The target is an excisionase family DNA binding protein from Desulfurobacteriaceae.

Target sequence: MPKELFNVKVYSVKEIARLLGKSESTIRRYIYDGQLGAIQIGREYLIPESELFAFIKKNQTKPNIWR

Starting antibody Fv, numbered sequentially along each chain: VH: EVQLVESGGGLVQPGGSLRLSCAASGFTFSSYTMSWVRQAPGKGLEWVSVIRINGNIDYADSVKGRFTISRHNSKNTLYLQMNSLRAEDTAVYYCAREGDGFDVWGQGTTVTVSS VL: DIVMTQSPSFLSASVGDRVTITCRASQGINDDLAWYQQKPGKAPKLLIYAADKLQSGVPSRFSGSGSGTEFTLTISSLQPEDFATYYCQQYTLRLPHTFGQGTKLEIK

Predicted structure:
């Protein structure tokens, strides 16, 4: 379940993995590579909703992700 | 076929410099995070440096300030500029493509730092 | 730095044996764990990624398990070509990436 941080919806790595149908390790790789923006708070990574939408938008217009 | 080929190794005196190159082929180079990993004679593996897809760079503490990683995406080439070389930098240097772990490795290039 | 400790450092076994190599992380690394095989004079080769996923082209006799801090590489029926040194490696978001010290596997 997403939560709010400073009135911004944020997602955990587990939640993003579930939403995208990917493993948590794959989501961590997206963060590591700089493809998916995240906020590090302590030892946790939280993905703002705006970063998730930016990631989706960037990938939904490229034919290779579907074909 | 996916391939990485390193070059530029050799014998150099302490304090000297070398520039390593890694030529990539068979994949979209600009879409991958790339690293250098080294192995001293008879020893294990040590990560040296990374340059990510977004251009962010990190170094192992042992080389920070002396080594510079860079890439030229249109030439499919990764570089490692090594300055102020020390005897402990003697190793085989591998270029590696980083996915989940290091999924593609070159054959390595040997750097020997000796008087 | 996350320290990776392999056990054993040296292993002698016969063709056909089941071989198990363990790897312990000094901190939790989730499943961000890879196993590599390295033969003398050659580059390492990725065998297992994400703790338990078999890399394409790797024989199914290789398997990985574990999560958190304890991980295992298993070769179900050792073949002559499996004589090599094996390394575990953590690749969490926290740098540096670190490798275990290696396990040299010799065939009796």
């Amino acid at each position: 379940m997403p939560k709010e941080l400073f009135n911004v919806k944020v997602y955990s790595v587990k939640e993003i993995a579930r939403l995208l149908g990917k493993s948590e390790s794959t989501i961590r790789r997206y963060i590591y590579d700089g493809q998916l923006g995240a906020i590090q708070i302590g030892r946790e990574y939280l993905i703002p909703e705006s970063e998730l939408f930016a990631f989706i938008k960037k990938n939904q217009t490229k034919p290779n992700i579907w074909r | 076929e996916v391939q990485l080929v390193e070059s530029g190794g050799g014998l150099v005196q302490p304090g000297g410099s070398l520039r390593l190159s890694c030529a990539a082929s068979g994949f979209t180079f600009s879409s991958y995070t790339m690293s250098w990993v080294r192995q001293a004679p008879g020893k294990g593996l040590e990560w040296v440096s990374v340059i990510r897809i977004n251009g962010n760079i990190d170094y192992a503490d042992s080389v920070k300030g002396r080594f510079t990683i860079s890439r030229h995406n249109s030439k499919n080439t990764l570089y490692l500029q090594m300055n102020s070389l020390r005897a402990e930098d003697t190793a085989v240097y591998y270029c590696a493509r980083e996915g989940d772990g290091f999924d593609v490795w070159g054959q390595g290039t040997t750097v020997t730092v000796s008087s | 730095d996350i320290v990776m400790t392999q056990s054993p450092s040296f292993l002698s076994a016969s063709v056909g044996d089941r071989v198990t190599i363990t790897c312990r992380a000094s901190q939790g690394i989730n499943d961000d764990l890879a196993w590599y095989q390295q033969k003398p004079g050659k580059a390492p080769k990725l065998l297992i990624y994400a703790a338990d996923k078999l890399q394409s082209g790797v024989p199914s006799r290789f398997s990985g398990s574990g999560s958190g801090t304890e991980f295992t590489l298993t070769i179900s029926s050792l073949q002559p070509e499996d004589f090599a040194t094996y390394y575990c490696q953590q690749y969490t978001l926290r740098l540096p990436h670190t490798f275990g010290q290696g396990t040299k596997l010799e065939i009796k």

All structures and effects here are computed rather than measured, with each effect resting on how a modelled interface scores.

What happens with aspartate in place of VH Glu98 and alanine in place of VH Gly99? The glutamate forms a salt bridge with target Arg29 and a hydrogen bond to target Tyr32, and packs against both. The glycine's backbone hydrogen-bonds to Arg29.

Prediction: The pair is predicted to improve binding, and this mutant becomes the parent sequence. Asp98 keeps the salt bridge and the Tyr32 contacts, and its backbone joins that of Ala99 in bonding to Arg29. A shorter acid may draw the loop closer to the arginine, though neither substitution can be credited alone.

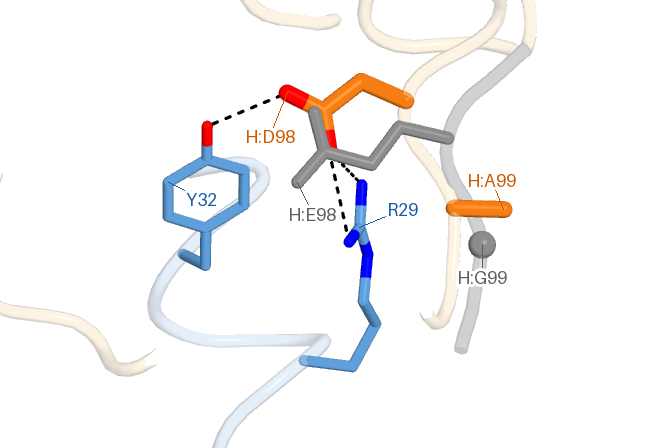
VH Glu98 to aspartate and Gly99 to alanine beside target Arg29 and Tyr32, with old side chains gray, new ones orange and target residues blue. Dashes in these pictures mark polar contacts in a single prediction; a bond that most other predictions lack is treated as absent in the text.

How does leucine fare in place of VL Asp32, which makes a salt bridge with target Arg28?

Prediction: The mutant is far inferior by the score, and no reliable bound arrangement emerges. Leucine is close to aspartate in size but cannot pair with a positive charge, which probably matters here.

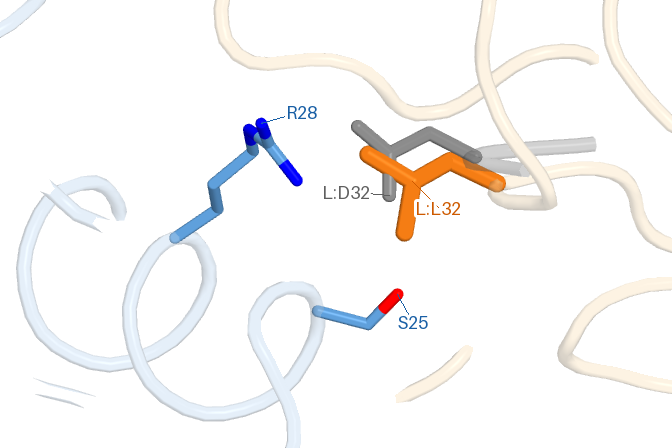
VL Asp32 to leucine, with target Ser25 and Arg28.

What about glycine in place of VL Asp32, removing the side chain that pairs with Arg28?

Prediction: Glycine is predicted to impair binding, though less severely than leucine. It makes no stable contact, VL Asn30 and Asp31 both let go of Arg28, and VH Arg52 stops packing against target Tyr32. The aspartate seems to help hold its neighbors on the target.

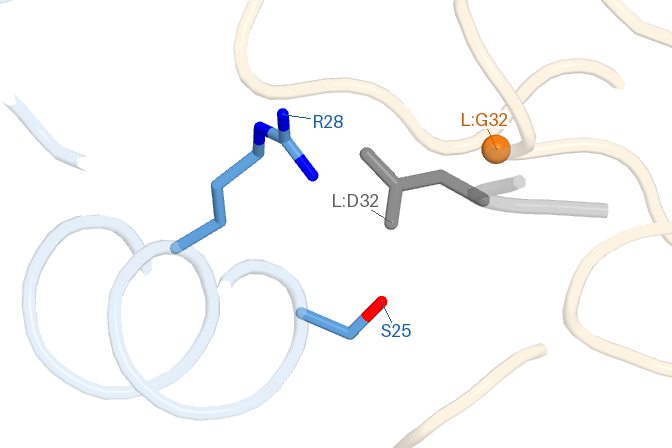
VL Asp32 to glycine, with target Ser25 and Arg28.

What does methionine do in place of VH Asp100, which only grazes target Arg29?

Prediction: This mutant is superior by the score and takes over as the parent sequence. Met100 lies against Ser25, Thr26 and Arg29 on the target's helix. A long, flexible, nonpolar side chain can plausibly cover surface that the short acid leaves unused.

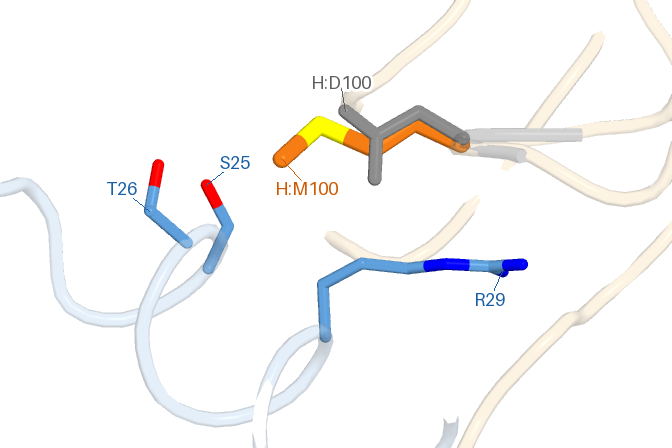
VH Asp100 to methionine, with target Ser25, Thr26 and Arg29.

What follows from isoleucine in place of VH Arg52? The arginine packs against target Tyr32 and Asp33 and hydrogen-bonds to the backbone of Tyr32.

Prediction: The substitution is predicted to impair binding. Isoleucine still touches both residues, but the hydrogen bond disappears, as does the packing of VH Asn54 on target Gly34. The position appears to need arginine's reach and polar tip as well as its bulk.

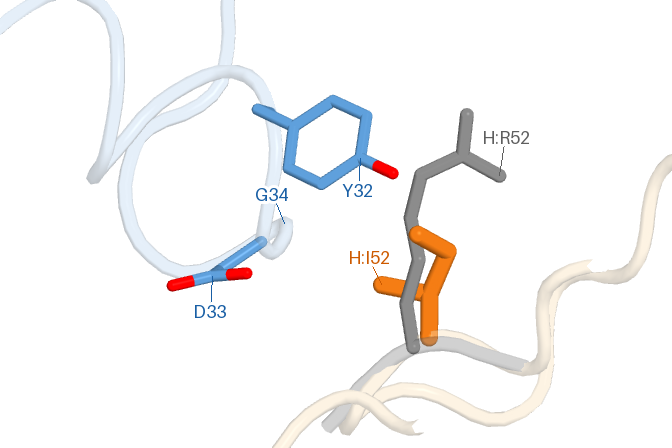
VH Arg52 to isoleucine, with target Tyr32, Asp33 and Gly34.

How does the design respond to lysine in place of VH Thr33 and arginine in place of VH Ala99? The threonine hydrogen-bonds to target Asp33, and the alanine's backbone to target Arg29.

Prediction: A large impairment of binding is predicted, and the complex cannot be modelled with confidence. Two long, positive side chains may crowd the interface or repel Arg29, but their separate effects are unknown.

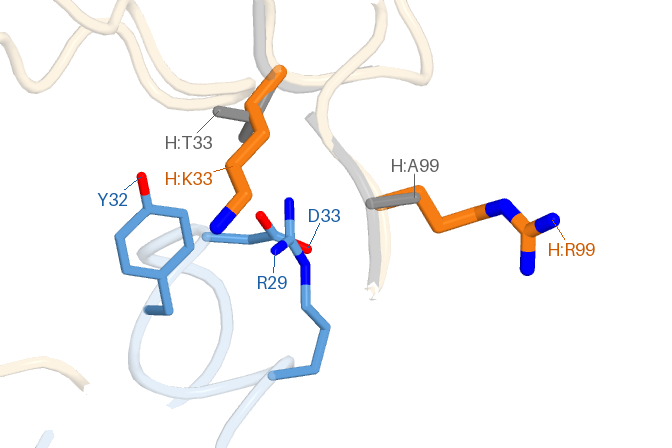
VH Thr33 to lysine and Ala99 to arginine, laid onto the earlier design's pose, with target Arg29, Tyr32 and Asp33.

What is the effect of proline in place of VH Asp98? This aspartate holds target Arg29 through a salt bridge and a backbone hydrogen bond, and also bonds to and packs against target Tyr32.

Prediction: By the score, the mutant is inferior. Proline only brushes Arg29, VH Met100 loses its packing on that residue, and VL His97 loses its hydrogen bond to Tyr32. VH Val50 gains a contact with Tyr32, which evidently does not compensate. The likely cause is that proline has no charge and constrains the loop's backbone.

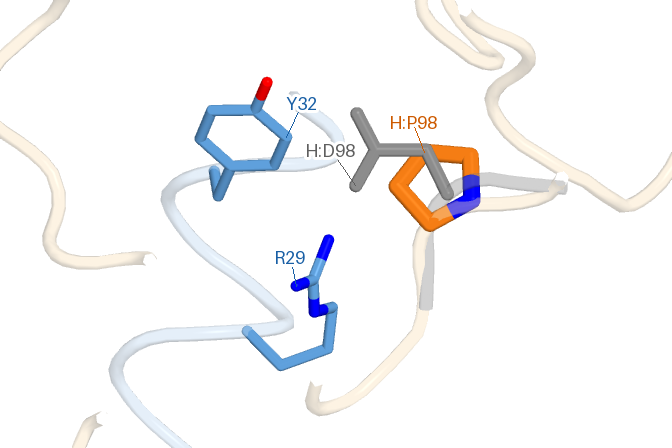
VH Asp98 to proline, with target Arg29 and Tyr32.

What comes of proline in place of VL Leu93 together with tyrosine in place of VL His97? The leucine rests against target Arg28, Ile31, Tyr32 and Tyr45, while the histidine packs on Tyr32 and hydrogen-bonds to it.

Prediction: Together they are predicted to impair binding greatly. Pro93 no longer reaches Ile31. Tyr97 keeps the histidine's contacts and adds a hydrogen bond to target Arg29, but VH Asp98 loses touch with Tyr32. Poorer nonpolar packing or crowding by the larger ring could be responsible, and an extra hydrogen bond is clearly no guarantee of a gain.

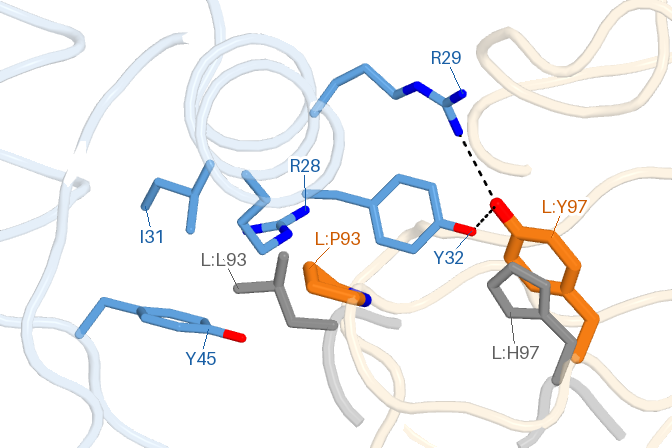
VL Leu93 to proline and His97 to tyrosine, with target Arg28, Arg29, Ile31, Tyr32 and Tyr45.

And lysine in place of VH Asp98, reversing the charge of a residue that bonds to target Arg29 and Tyr32?

Prediction: Lysine is far inferior by the score and leaves the docking uncertain. It presumably turns attraction to Arg29 into repulsion, which would explain why it does worse than uncharged proline.

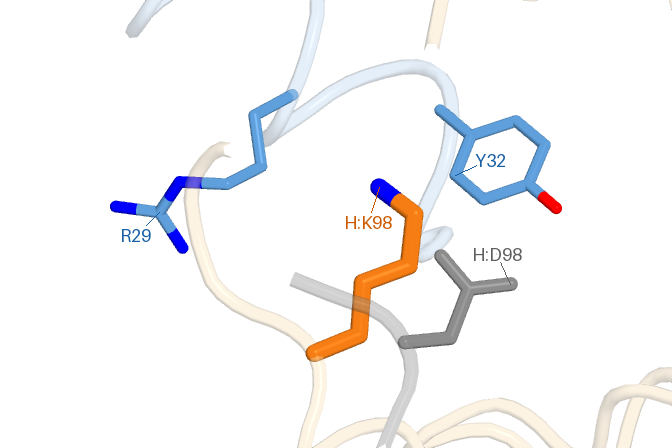
VH Asp98 to lysine, with target Arg29 and Tyr32.

What happens with threonine in place of VH Asn54, which packs against target Gly34 and hydrogen-bonds to its backbone?

Prediction: Predicted binding is essentially unchanged, and the parent sequence keeps its asparagine. Threonine preserves the packing without the hydrogen bond, suggesting that this bond contributes little.

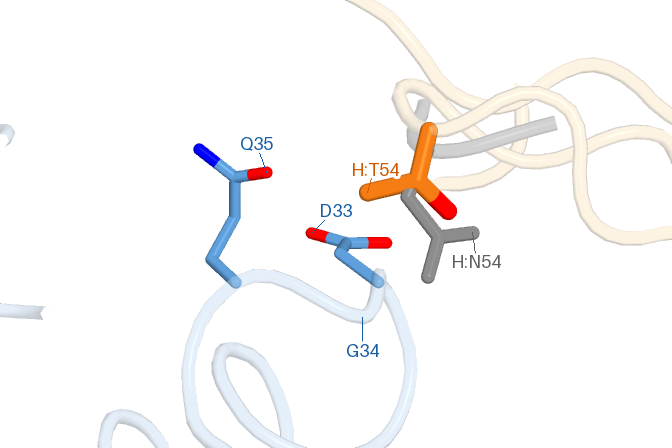
VH Asn54 to threonine, with target Asp33, Gly34 and Gln35.

How does arginine fare in place of VL Tyr91, which has no consistent contact with the target?

Prediction: Arginine is predicted to improve binding, and the mutant is adopted as the parent sequence. VL Leu95 now packs on target Tyr32, but VH Asp98 loses its contacts with that tyrosine and VL His97 loses its hydrogen bond to it. Arg91 itself sits near target Arg29, a charge of the same sign. These contacts do not readily explain the gain.

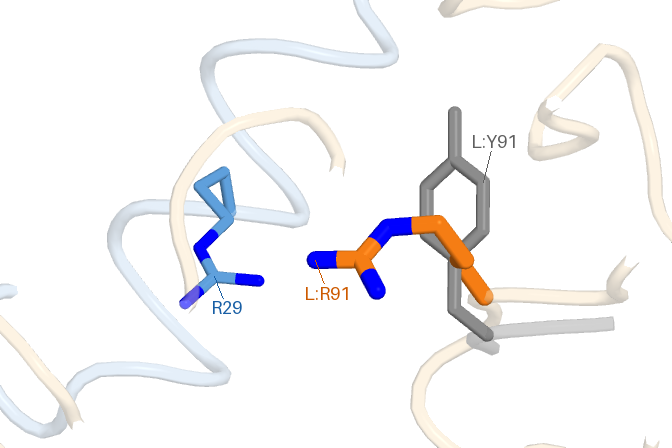
VL Tyr91 to arginine, with target Arg29.

What about leucine in place of VL Asp32 combined with isoleucine in place of VL Leu93? The aspartate packs on target Arg28 and forms a salt bridge with it, and Leu93 touches target Arg28, Ile31, Tyr32 and Tyr45.

Prediction: The score puts this mutant far below the parent sequence, with no dependable placement on the target. Leucine at VL 32 had a similar effect by itself, so it could account for the whole loss, and little can be concluded about Ile93.

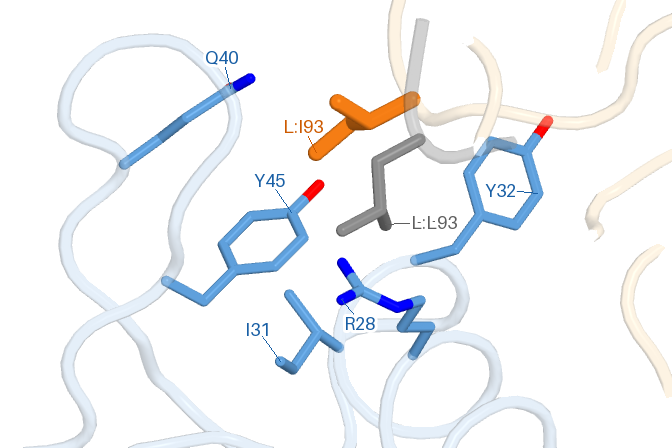
VL Leu93 to isoleucine, with target Arg28, Ile31, Tyr32, Gln40 and Tyr45.

What does glutamate do in place of VL Asp32, offering its salt-bridge partner Arg28 the same charge on a longer side chain?

Prediction: Even this conservative substitution is predicted to impair binding severely. Glutamate still packs against Arg28 but forms no salt bridge. The extra methylene probably puts the carboxylate out of position, so length seems to matter along with charge.

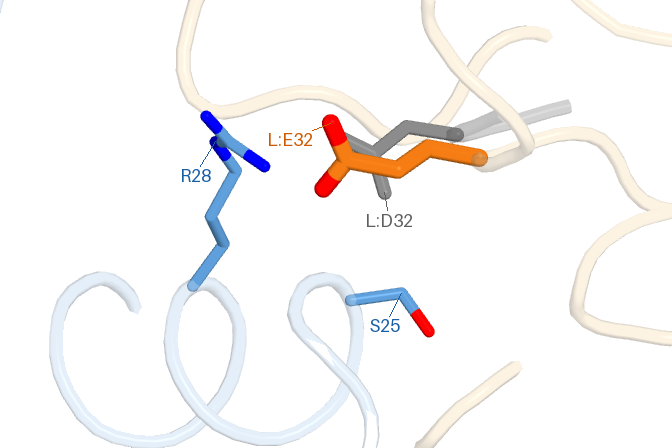
VL Asp32 to glutamate, with target Ser25 and Arg28.

What follows from tyrosine in place of VL Asn30, which lies against target Arg28?

Prediction: The two are about level by the score, so Asn30 stays. Tyrosine also packs on Arg28, and the position apparently has room for a ring without profiting from it.

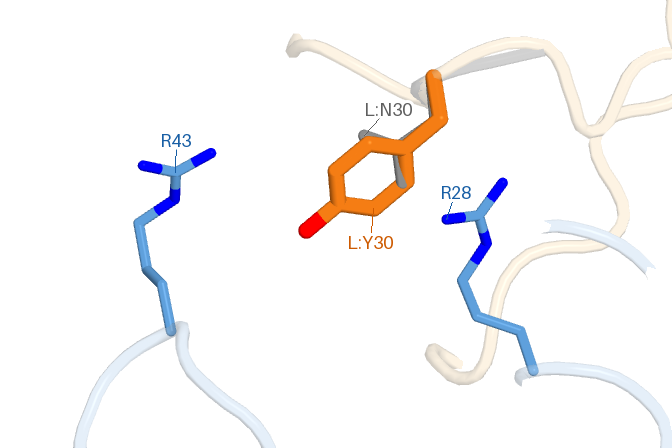
VL Asn30 to tyrosine, with target Arg28 and Arg43.

What is the effect of tyrosine in place of VH Val50, which makes only glancing contact with target Tyr32?

Prediction: Binding is predicted to be greatly impaired, even though the new ring packs against Tyr32. The contacts alone do not show why. One possibility is that the space around the target's tyrosine is too full to accept more bulk.

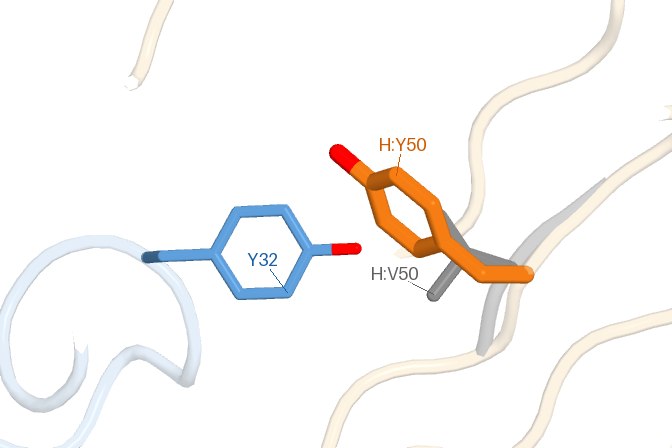
VH Val50 to tyrosine, with target Tyr32.

How does the design respond to serine in place of both VL Asn30 and VL Arg91? The asparagine packs on target Arg28, and the arginine sits close to target Arg29.

Prediction: The double mutant is far inferior by the score. Ser30 hardly reaches Arg28, Ser91 makes no lasting contact, and VL Leu95 comes off target Tyr32. VH Asp98 and VL His97 recover their hydrogen bonds to Tyr32, which suggests that those bonds matter less than the surrounding packing. The loss cannot be assigned to either serine alone.

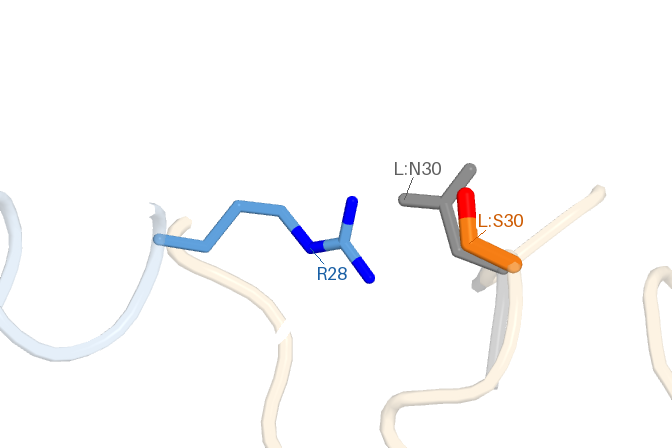
VL Asn30 to serine, with target Arg28.

What happens with valine in place of VL Asp32, which both packs and pairs with target Arg28?

Prediction: Valine is predicted to impair binding heavily and yields no trustworthy model of the complex. Like leucine, glycine and glutamate, it probably suffers from being unable to reproduce the aspartate's salt bridge.

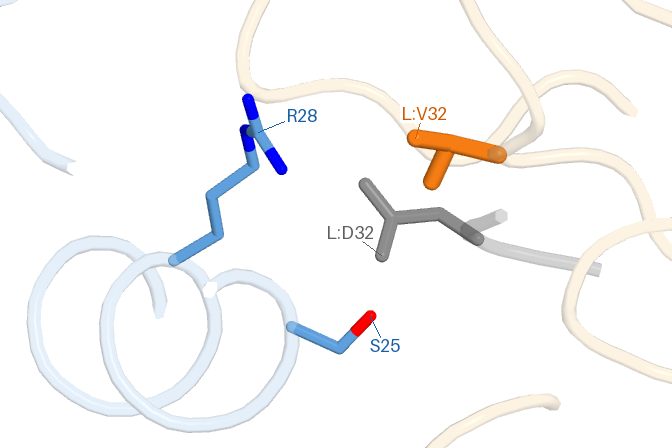
VL Asp32 to valine, with target Ser25 and Arg28.

The best design overall carries Asp98, Ala99 and Met100 in VH and Arg91 in VL. It is far superior to the starting antibody by the score, and its interface is modelled with confidence.

Its sequence: VH: EVQLVESGGGLVQPGGSLRLSCAASGFTFSSYTMSWVRQAPGKGLEWVSVIRINGNIDYADSVKGRFTISRHNSKNTLYLQMNSLRAEDTAVYYCARDAMGFDVWGQGTTVTVSS VL: DIVMTQSPSFLSASVGDRVTITCRASQGINDDLAWYQQKPGKAPKLLIYAADKLQSGVPSRFSGSGSGTEFTLTISSLQPEDFATYYCQQRTLRLPHTFGQGTKLEIK

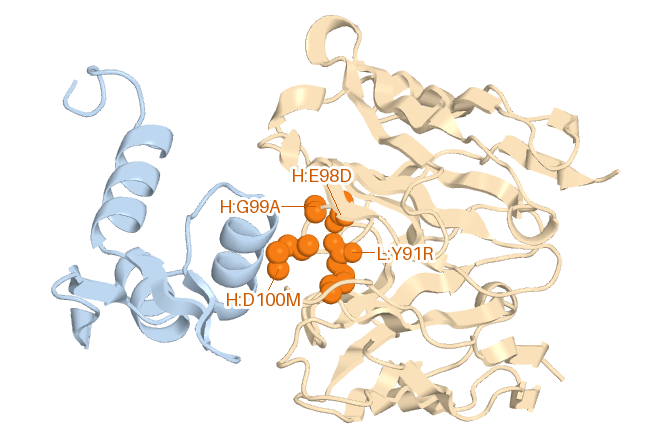
The whole final complex, with the target pale blue, the binder pale orange and side chains that differ from the start as orange spheres.

For this target, the predictions favor short acids facing its two helical arginines. Arg28 pairs with VL Asp31 and Asp32, and none of the replacements tried at VL 32 is tolerated. Arg29 pairs with VH Asp98 and bonds to the backbone of VH 98 and 99, while a flexible, nonpolar methionine at VH 100 covers the adjoining Ser25 and Thr26.

Target Tyr32 is best served by snug packing from VL Leu93, Leu95 and His97, with Leu93 also reaching target Ile31 and Tyr45, and by an arginine at VH 52 that bonds to its backbone. Target Asp33 takes a hydrogen bond from VH Thr33 and packing from VH Ile53. Arginine is favored at VL 91 for reasons that remain unclear, and there is some latitude at VH 54 and VL 30, where threonine and tyrosine respectively make little difference.

The predictions argue against changing VL Asp32, even to glutamate, and against proline or lysine at VH 98, isoleucine at VH 52 or a bulky ring at VH 50. They also disfavor three combinations: long positive side chains at VH 33 and 99, proline at VL 93 with tyrosine at VL 97, and serines at VL 30 and 91.